Engineer: A phenylalanine sits on one strand of this site, near helices and loops rich in lysine and arginine. The protein is the RQC P-site tRNA stabilizing factor from Eubacteriales, possibly just one domain.

Its sequence: MRLDKWLKVSRLIKRRTVANEACDNGRITVGGRVVKASYEVKVGDILEMKFGEKTFRVEVLSTADIVGKADASAMYQQL

The starting nanobody, numbered sequentially: QVQLQESGGGLVQAGGSLRLSCAASGNIVSKYAMGWYRQAPGKEREFVAAIFVSGIILYADSVKGRFTISRDNAKNTVYLQMNSLKPEDTAVYYCASIFSDYWGQGTQVTVSS

Here is the predicted structure of the unmutated complex.
Amino acid sequence: MRLDKWLKVSRLIKRRTVANEACDNGRITVGGRVVKASYEVKVGDILEMKFGEKTFRVEVLSTADIVGKADASAMYQQL
Amino acid sequence: QVQLQESGGGLVQAGGSLRLSCAASGNIVSKYAMGWYRQAPGKEREFVAAIFVSGIILYADSVKGRFTISRDNAKNTVYLQMNSLKPEDTAVYYCASIFSDYWGQGTQVTVSS
């Protein structure tokens, strides 16, 4: 699943166009590397977003395409 | 076009409180992760706080426990309650969308000794 789609499906970023912009602006890293919106997300990936000294980190738990609203938070674990 | 307008800045004595508001054009506060940044004279703009659409909240360590971010989706407004203010909190405070690079004009907060 593309990263921009995964961010939308997981509801971390509600709109896919916003998720695409976040990736294109270099806001998201995996394994210390900036990743593009087309990055293929894998279970076990650690996604990071830096906000100054604060780093928001999530582990990918699922890449299922069809998830109910109540299940979206189960697609990741905040670290 | 998304427009963000901050208000509530001003001069306050150390130990005091201020509440900043960020009014957004359109219905974006419920759709975007929103946040506050600040820039003191001669320093880089720094992160203060963020609130995600999911309700996840993040604070910079320097403000944690003193500042509270919140939102009112019905009013399309984001707030920053600033308590126990210090002279080091003196800055222009900017409201922003976290991932979409929309920025307000800024509001000055000055904390005197």
């Amino acid at each position: 699943m593309r990263l921009d789609k995964w961010l939308k499906v997981s509801r971390l970023i509600k709109r896919r166009t916003v998720a695409n912009e976040a990736c294109d602006n270099g806001r998201i890293t995996v394994g210390g590397r900036v990743v593009k919106a087309s990055y293929e997300v894998k279970v076990g990936d650690i996604l990071e977003m830096k906000f100054g000294e604060k780093t928001f980190r999530v582990e990918v738990l699922s890449t299922a395409d069809i998830v109910g609203k109540a299940d979206a938070s189960a697609m990741y674990q905040q670290l | 076009q998304v427009q963000l307008q901050e208000s509530g800045g001003g001069l306050v004595q150390a130990g005091g409180s201020l509440r900043l508001s960020c009014a957004a054009s359109g219905n974006i506060v419920s759709k975007y992760a929103m946040g506050w940044y600040r820039q003191a004279p001669g320093k880089e703009r720094e992160f203060v706080a963020a609130i995600f659409v999911s309700g996840i909240i993040l604070y910079a360590d320097s403000v944690k426990g003193r500042f509270t971010i919140s939102r009112d989706n019905a009013k399309n407004t984001v707030y920053l309650q600033m308590n126990s203010l210090k002279p080091e909190d003196t800055a222009v405070y900017y409201c922003a969308s976290i991932f979409s690079d929309y920025w307000g004009q800024g509001t000055q907060v000055t904390v005197s000794s």

How do the two meet?

Analyst: That phenylalanine is the target's F51, contacted by the binder's framework, CDR2 and CDR3. Every structure and binding effect here is computed, and none is measured.

Engineer: Round one is S54V, in the binder's CDR2. The serine only grazes the target's R11.

Analyst: The change is expected to enhance affinity greatly, so it enters the working design. Valine packs against R11, probably because its methyl groups suit the nonpolar stem of arginine.

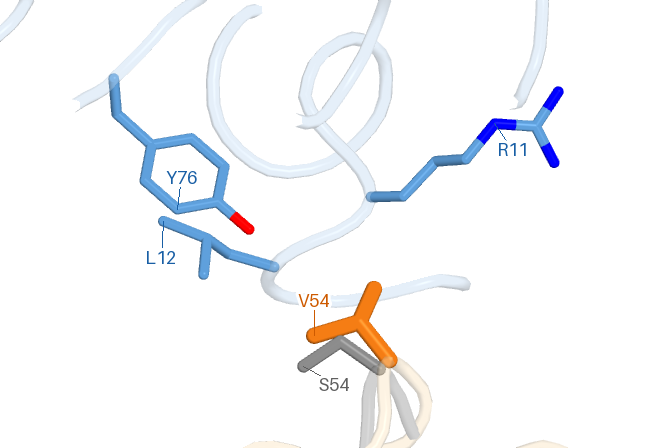
S54V near target R11, L12 and Y76, with the old side chain gray, the new one orange and target residues blue. Each close-up shows one of several predicted models, with close polar atoms joined by dashes; the discussion ignores those that don't recur across predictions.

Engineer: What about S30R+F99M? S30 in CDR1 brushes the target's K14, while F99 in CDR3 lies against its I13, A22, R27, M49 and F51.

Analyst: The pair is predicted to bind far worse. R30 still hardly reaches K14. M99 gains a backbone hydrogen bond to target N25 but loses R27 and F51. New salt bridges elsewhere do not compensate, perhaps because a flexible chain replaces a broad ring poorly.

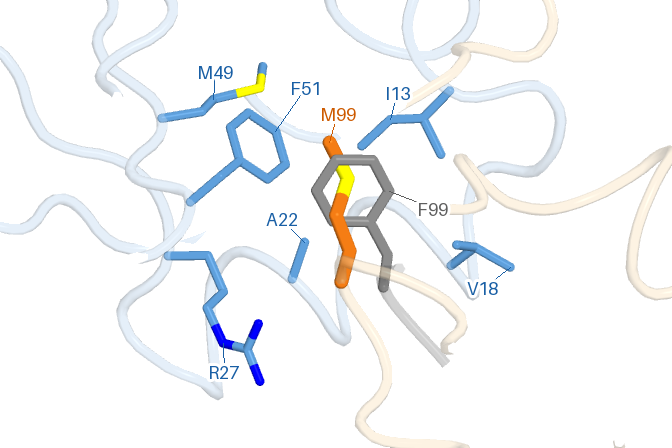
F99M with target I13, A22, R27, M49 and F51.

Engineer: Y32R+F99I replaces that ring along with a CDR1 tyrosine resting on target R15 and V18.

Analyst: A large loss of affinity is expected. R32 forms a salt bridge with target E21, but I99 packs only against I13 and A22. Giving up either aromatic surface could be responsible.

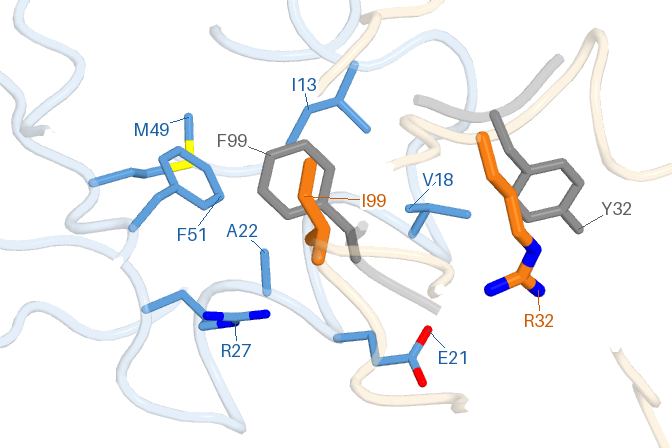
Y32R+F99I with target I13, V18, E21, A22 and F51.

Engineer: And F99S+S100L? Beside the ring, the binder's S100 lightly touches target V18 and E21.

Analyst: Together they are predicted to impair binding severely. No reliable pose emerges, so there are no new contacts to interpret.

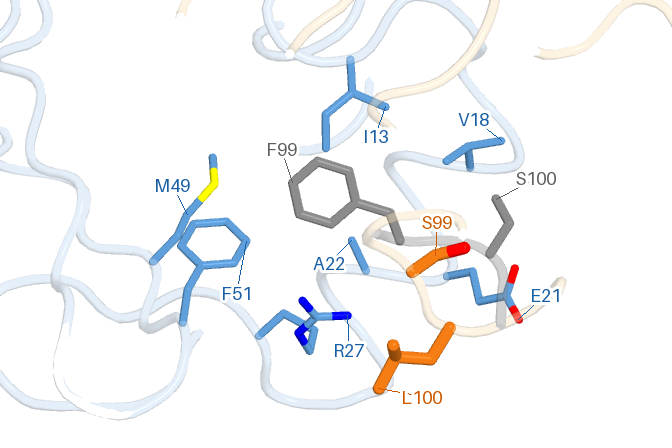
F99S+S100L, overlaid on the earlier pose, with target I13, V18, E21 and F51.

Engineer: Next is I28T+I98V. I28 in CDR1 has no lasting target contact. I98 in CDR3 packs against target F51 and hydrogen-bonds to R27 through its backbone.

Analyst: This version is predicted to bind better, and both changes stay. V98 keeps the same partners and T28 still has none, so the contacts do not explain the gain.

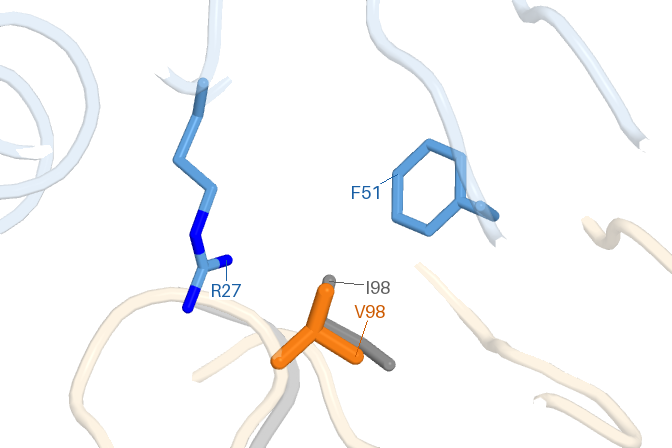
I98V with target R27 and F51.

Engineer: F52L+V54L alters CDR2, where F52 covers target M49, F51 and F56, and V54 meets R11.

Analyst: That is expected to reduce affinity. L52 keeps both phenylalanines but loses M49, while L54 still meets R11. The lost contact or leucine's extra bulk at 54 might matter, but the round cannot separate them.

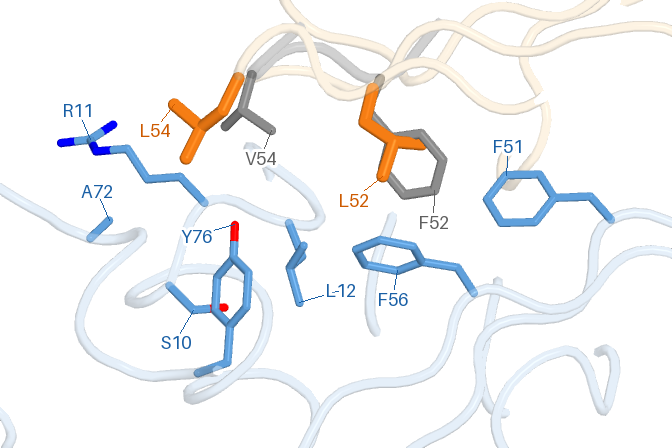
F52L+V54L with target R11, L12, F51 and F56.

Engineer: How about S30A+I56M? S30 skims target K14, and I56 in CDR2 leans on target F56.

Analyst: Binding is predicted to be much worse. A30 remains marginal, while M56 keeps F56 and also reaches target Y76 and Q78. The contacts offer no clear cause, and touching more residues need not mean a better fit.

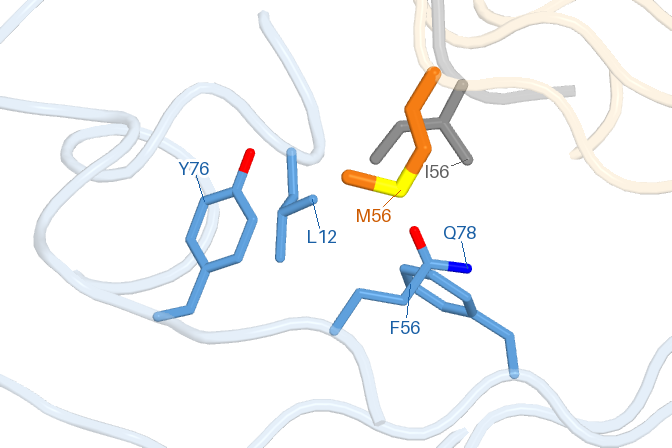
I56M with target L12, F56, Y76 and Q78.

Engineer: I56S+Y59W changes that same isoleucine, plus a CDR2 tyrosine just within reach of target K54.

Analyst: The combination is expected to reduce affinity sharply, and its placement is uncertain. Serine may leave target F56 without enough nonpolar cover, though the bulky tryptophan could also contribute.

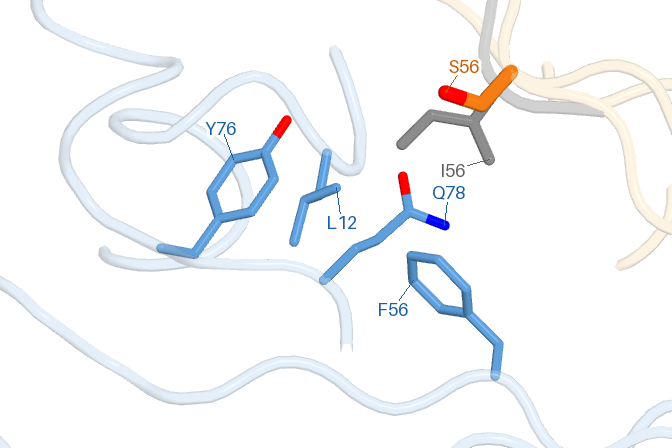
I56S, overlaid on the earlier pose, with target L12, F56, Y76 and Q78.

Engineer: What does F99I do alone? In the working design the ring contacts target I13, A22, M49 and F51.

Analyst: By itself it is predicted to impair binding heavily, with no trustworthy pose. Isoleucine is hydrophobic too, so the ring's size and flat shape probably matter.

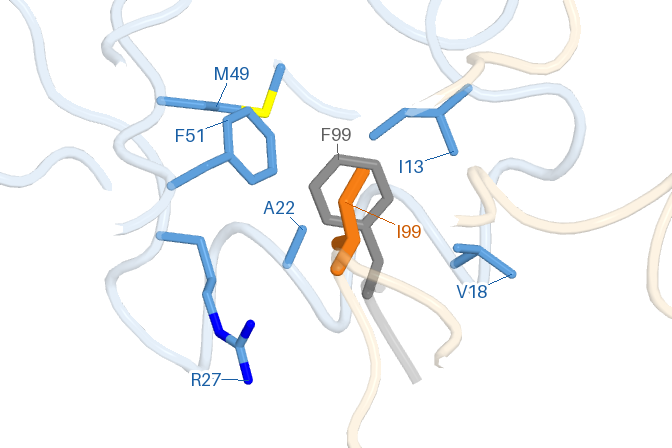
F99I with target I13, A22, M49 and F51.

Engineer: And F99S alone, at those same four contacts?

Analyst: It too is predicted to bind far worse, without a settled pose. A small polar side chain presumably leaves this hydrophobic patch unfilled.

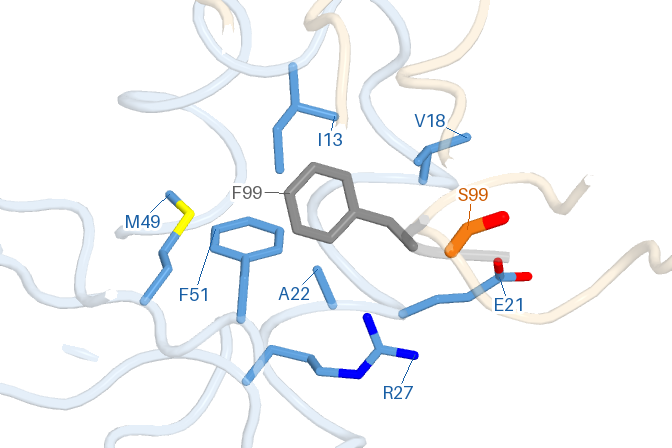
F99S, overlaid on the earlier pose, with target I13, A22, M49 and F51.

Engineer: V98P+F99A replaces the ring and its neighbor, which touches target F51 and bonds to R27 through the backbone.

Analyst: Expected affinity falls steeply, and the complex has no dependable arrangement. Alanine removes the ring, while proline lacks a backbone NH and may distort CDR3.

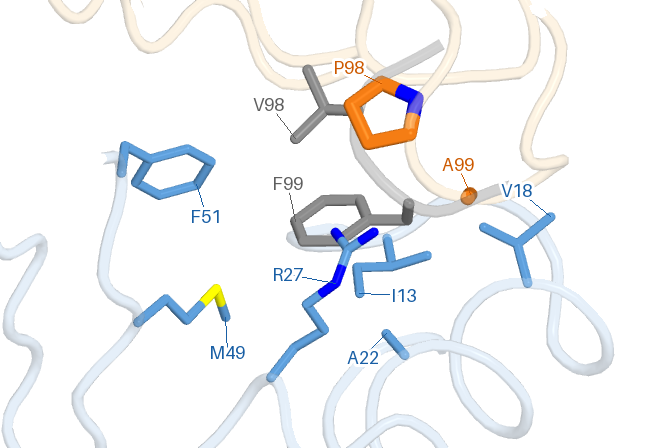
V98P+F99A, overlaid on the earlier pose, with target I13, R27, M49 and F51.

Engineer: Then Y59R+F99L, changing the tyrosine at the edge of target K54 and the ring on that hydrophobic patch?

Analyst: It is predicted to bind worse, though less drastically than the other variants at 99. L99 retains all four contacts, adds R27 and makes a backbone hydrogen bond to N25, while R59 stays peripheral. Leucine may approximate the ring best, but the arginine's share is unknown.

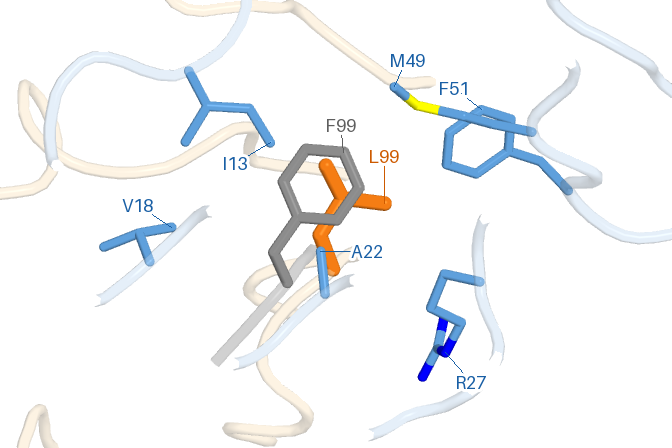
F99L with target I13, A22, R27, M49 and F51.

Engineer: What of S30M, where the serine has only glancing contact with target K14?

Analyst: Predicted binding is essentially unchanged, and the working design keeps serine. M30 makes a backbone hydrogen bond to K14, and the binder's Y32 picks up R15. The methionine side chain itself seems to find little to grip.

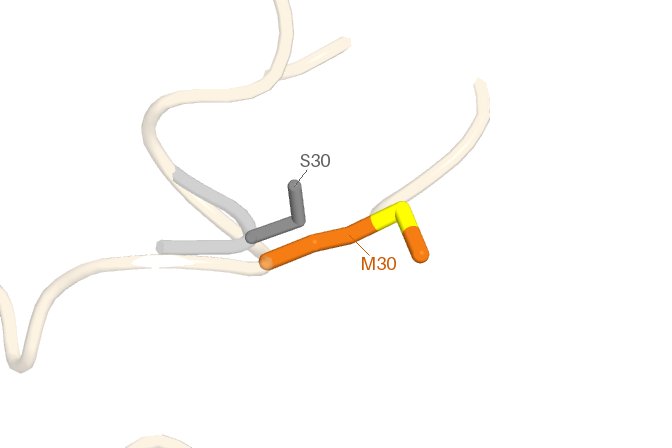
S30M, with no target residue close enough to draw.

Engineer: Consider L58T+S100T. L58 in CDR2 spans target F51 and F56, and S100 sits at the fringe of V18 and E21.

Analyst: These are expected to reduce affinity substantially. T100 packs against E21, while T58 touches K54 instead of the two rings. Losing that hydrophobic bridge is a plausible cause.

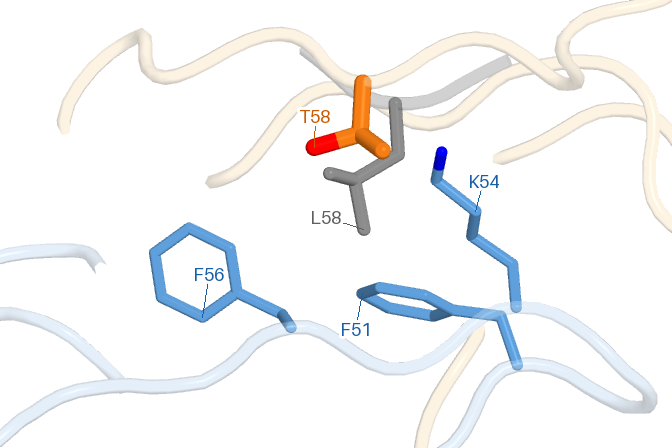
L58T with target F51, K54 and F56.

Engineer: Y32W+L58T pairs that change at the bridging leucine with one at the tyrosine on target V18.

Analyst: Again the variant is predicted to bind much worse, now without a credible pose. Suspicion falls on the shared L58T, although it never appears alone.

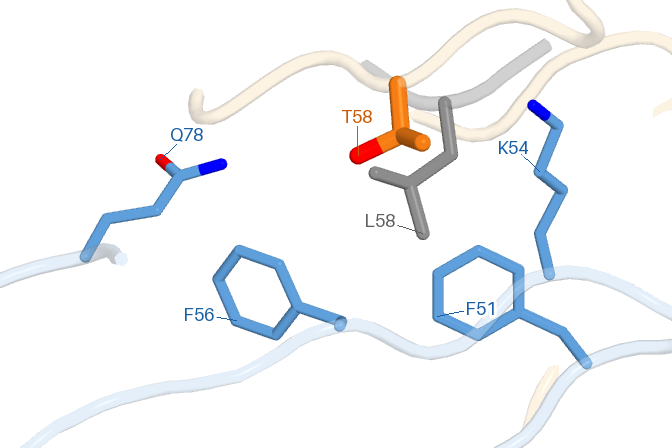
L58T with target F51, K54, F56 and Q78.

Engineer: What happens with S30A+F52Y? S30 borders target K14, and F52 sits on M49, F51 and F56.

Analyst: They are predicted to impair binding strongly, leaving the pose unresolved. Tyrosine's hydroxyl may fit badly among nonpolar neighbors, but S30A also features in an earlier large loss and cannot be cleared.

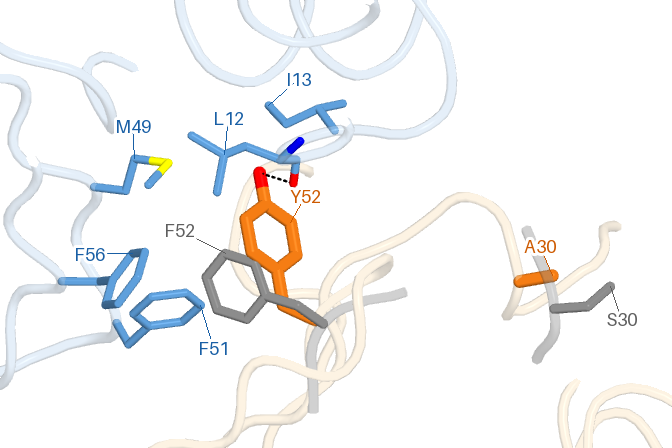
S30A+F52Y with target L12, I13, M49, F51 and F56.

Engineer: And K31D+F52L? K31 in CDR1 lies against the target's like-charged R15, and F52 has those same three partners.

Analyst: This pair is predicted to improve binding, and both changes are kept. D31 forms salt bridges with target K14 and R15, while L52 holds F51 and F56. Turning repulsion into attraction is the likely reason, especially since F52L accompanies a predicted loss with V54L, but neither change is isolated.

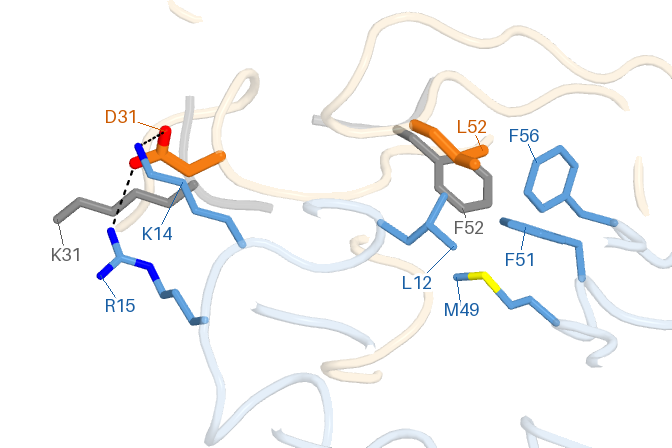
K31D+F52L with target K14, R15, M49, F51 and F56.

Engineer: Which design comes out best overall?

Analyst: The one carrying I28T+K31D+F52L+S54V+I98V. It has a confidently modelled interface and is predicted to bind far better than the start.

Its sequence: QVQLQESGGGLVQAGGSLRLSCAASGNTVSDYAMGWYRQAPGKEREFVAAILVVGIILYADSVKGRFTISRDNAKNTVYLQMNSLKPEDTAVYYCASVFSDYWGQGTQVTVSS

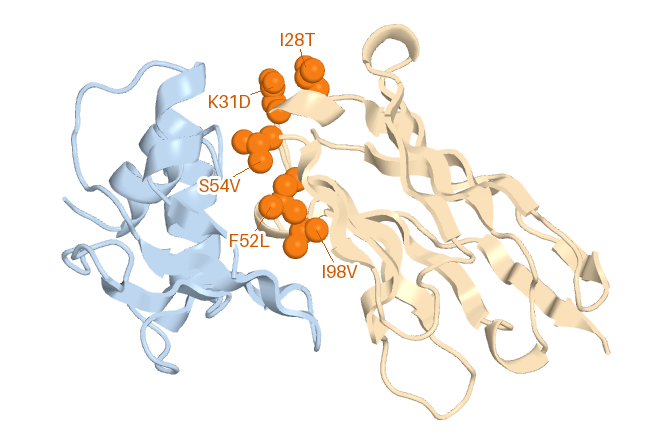
The whole final complex, with the target pale blue, the binder pale orange and changed side chains as orange spheres.

Engineer: So what does this target want from a binder?

Analyst: The predictions favor hydrophobic cover around the target's F51 and F56, supplied by the binder's L52, I56, L58 and V98, with framework Y37 and F47 also against F51. Most clearly, they favor phenylalanine at binder position 99, spanning target I13, A22, M49 and F51. Around that core, they favor valine at 54 against target R11 and, more tentatively, aspartate at 31 facing K14 and R15, with Y32 kept on R15 and V18.

They argue against replacing F99 and, from paired changes only, against polar residues at 52, 56 or 58, or methionine at 56. Extra contacts at the rim are not expected to repay damage to the hydrophobic core.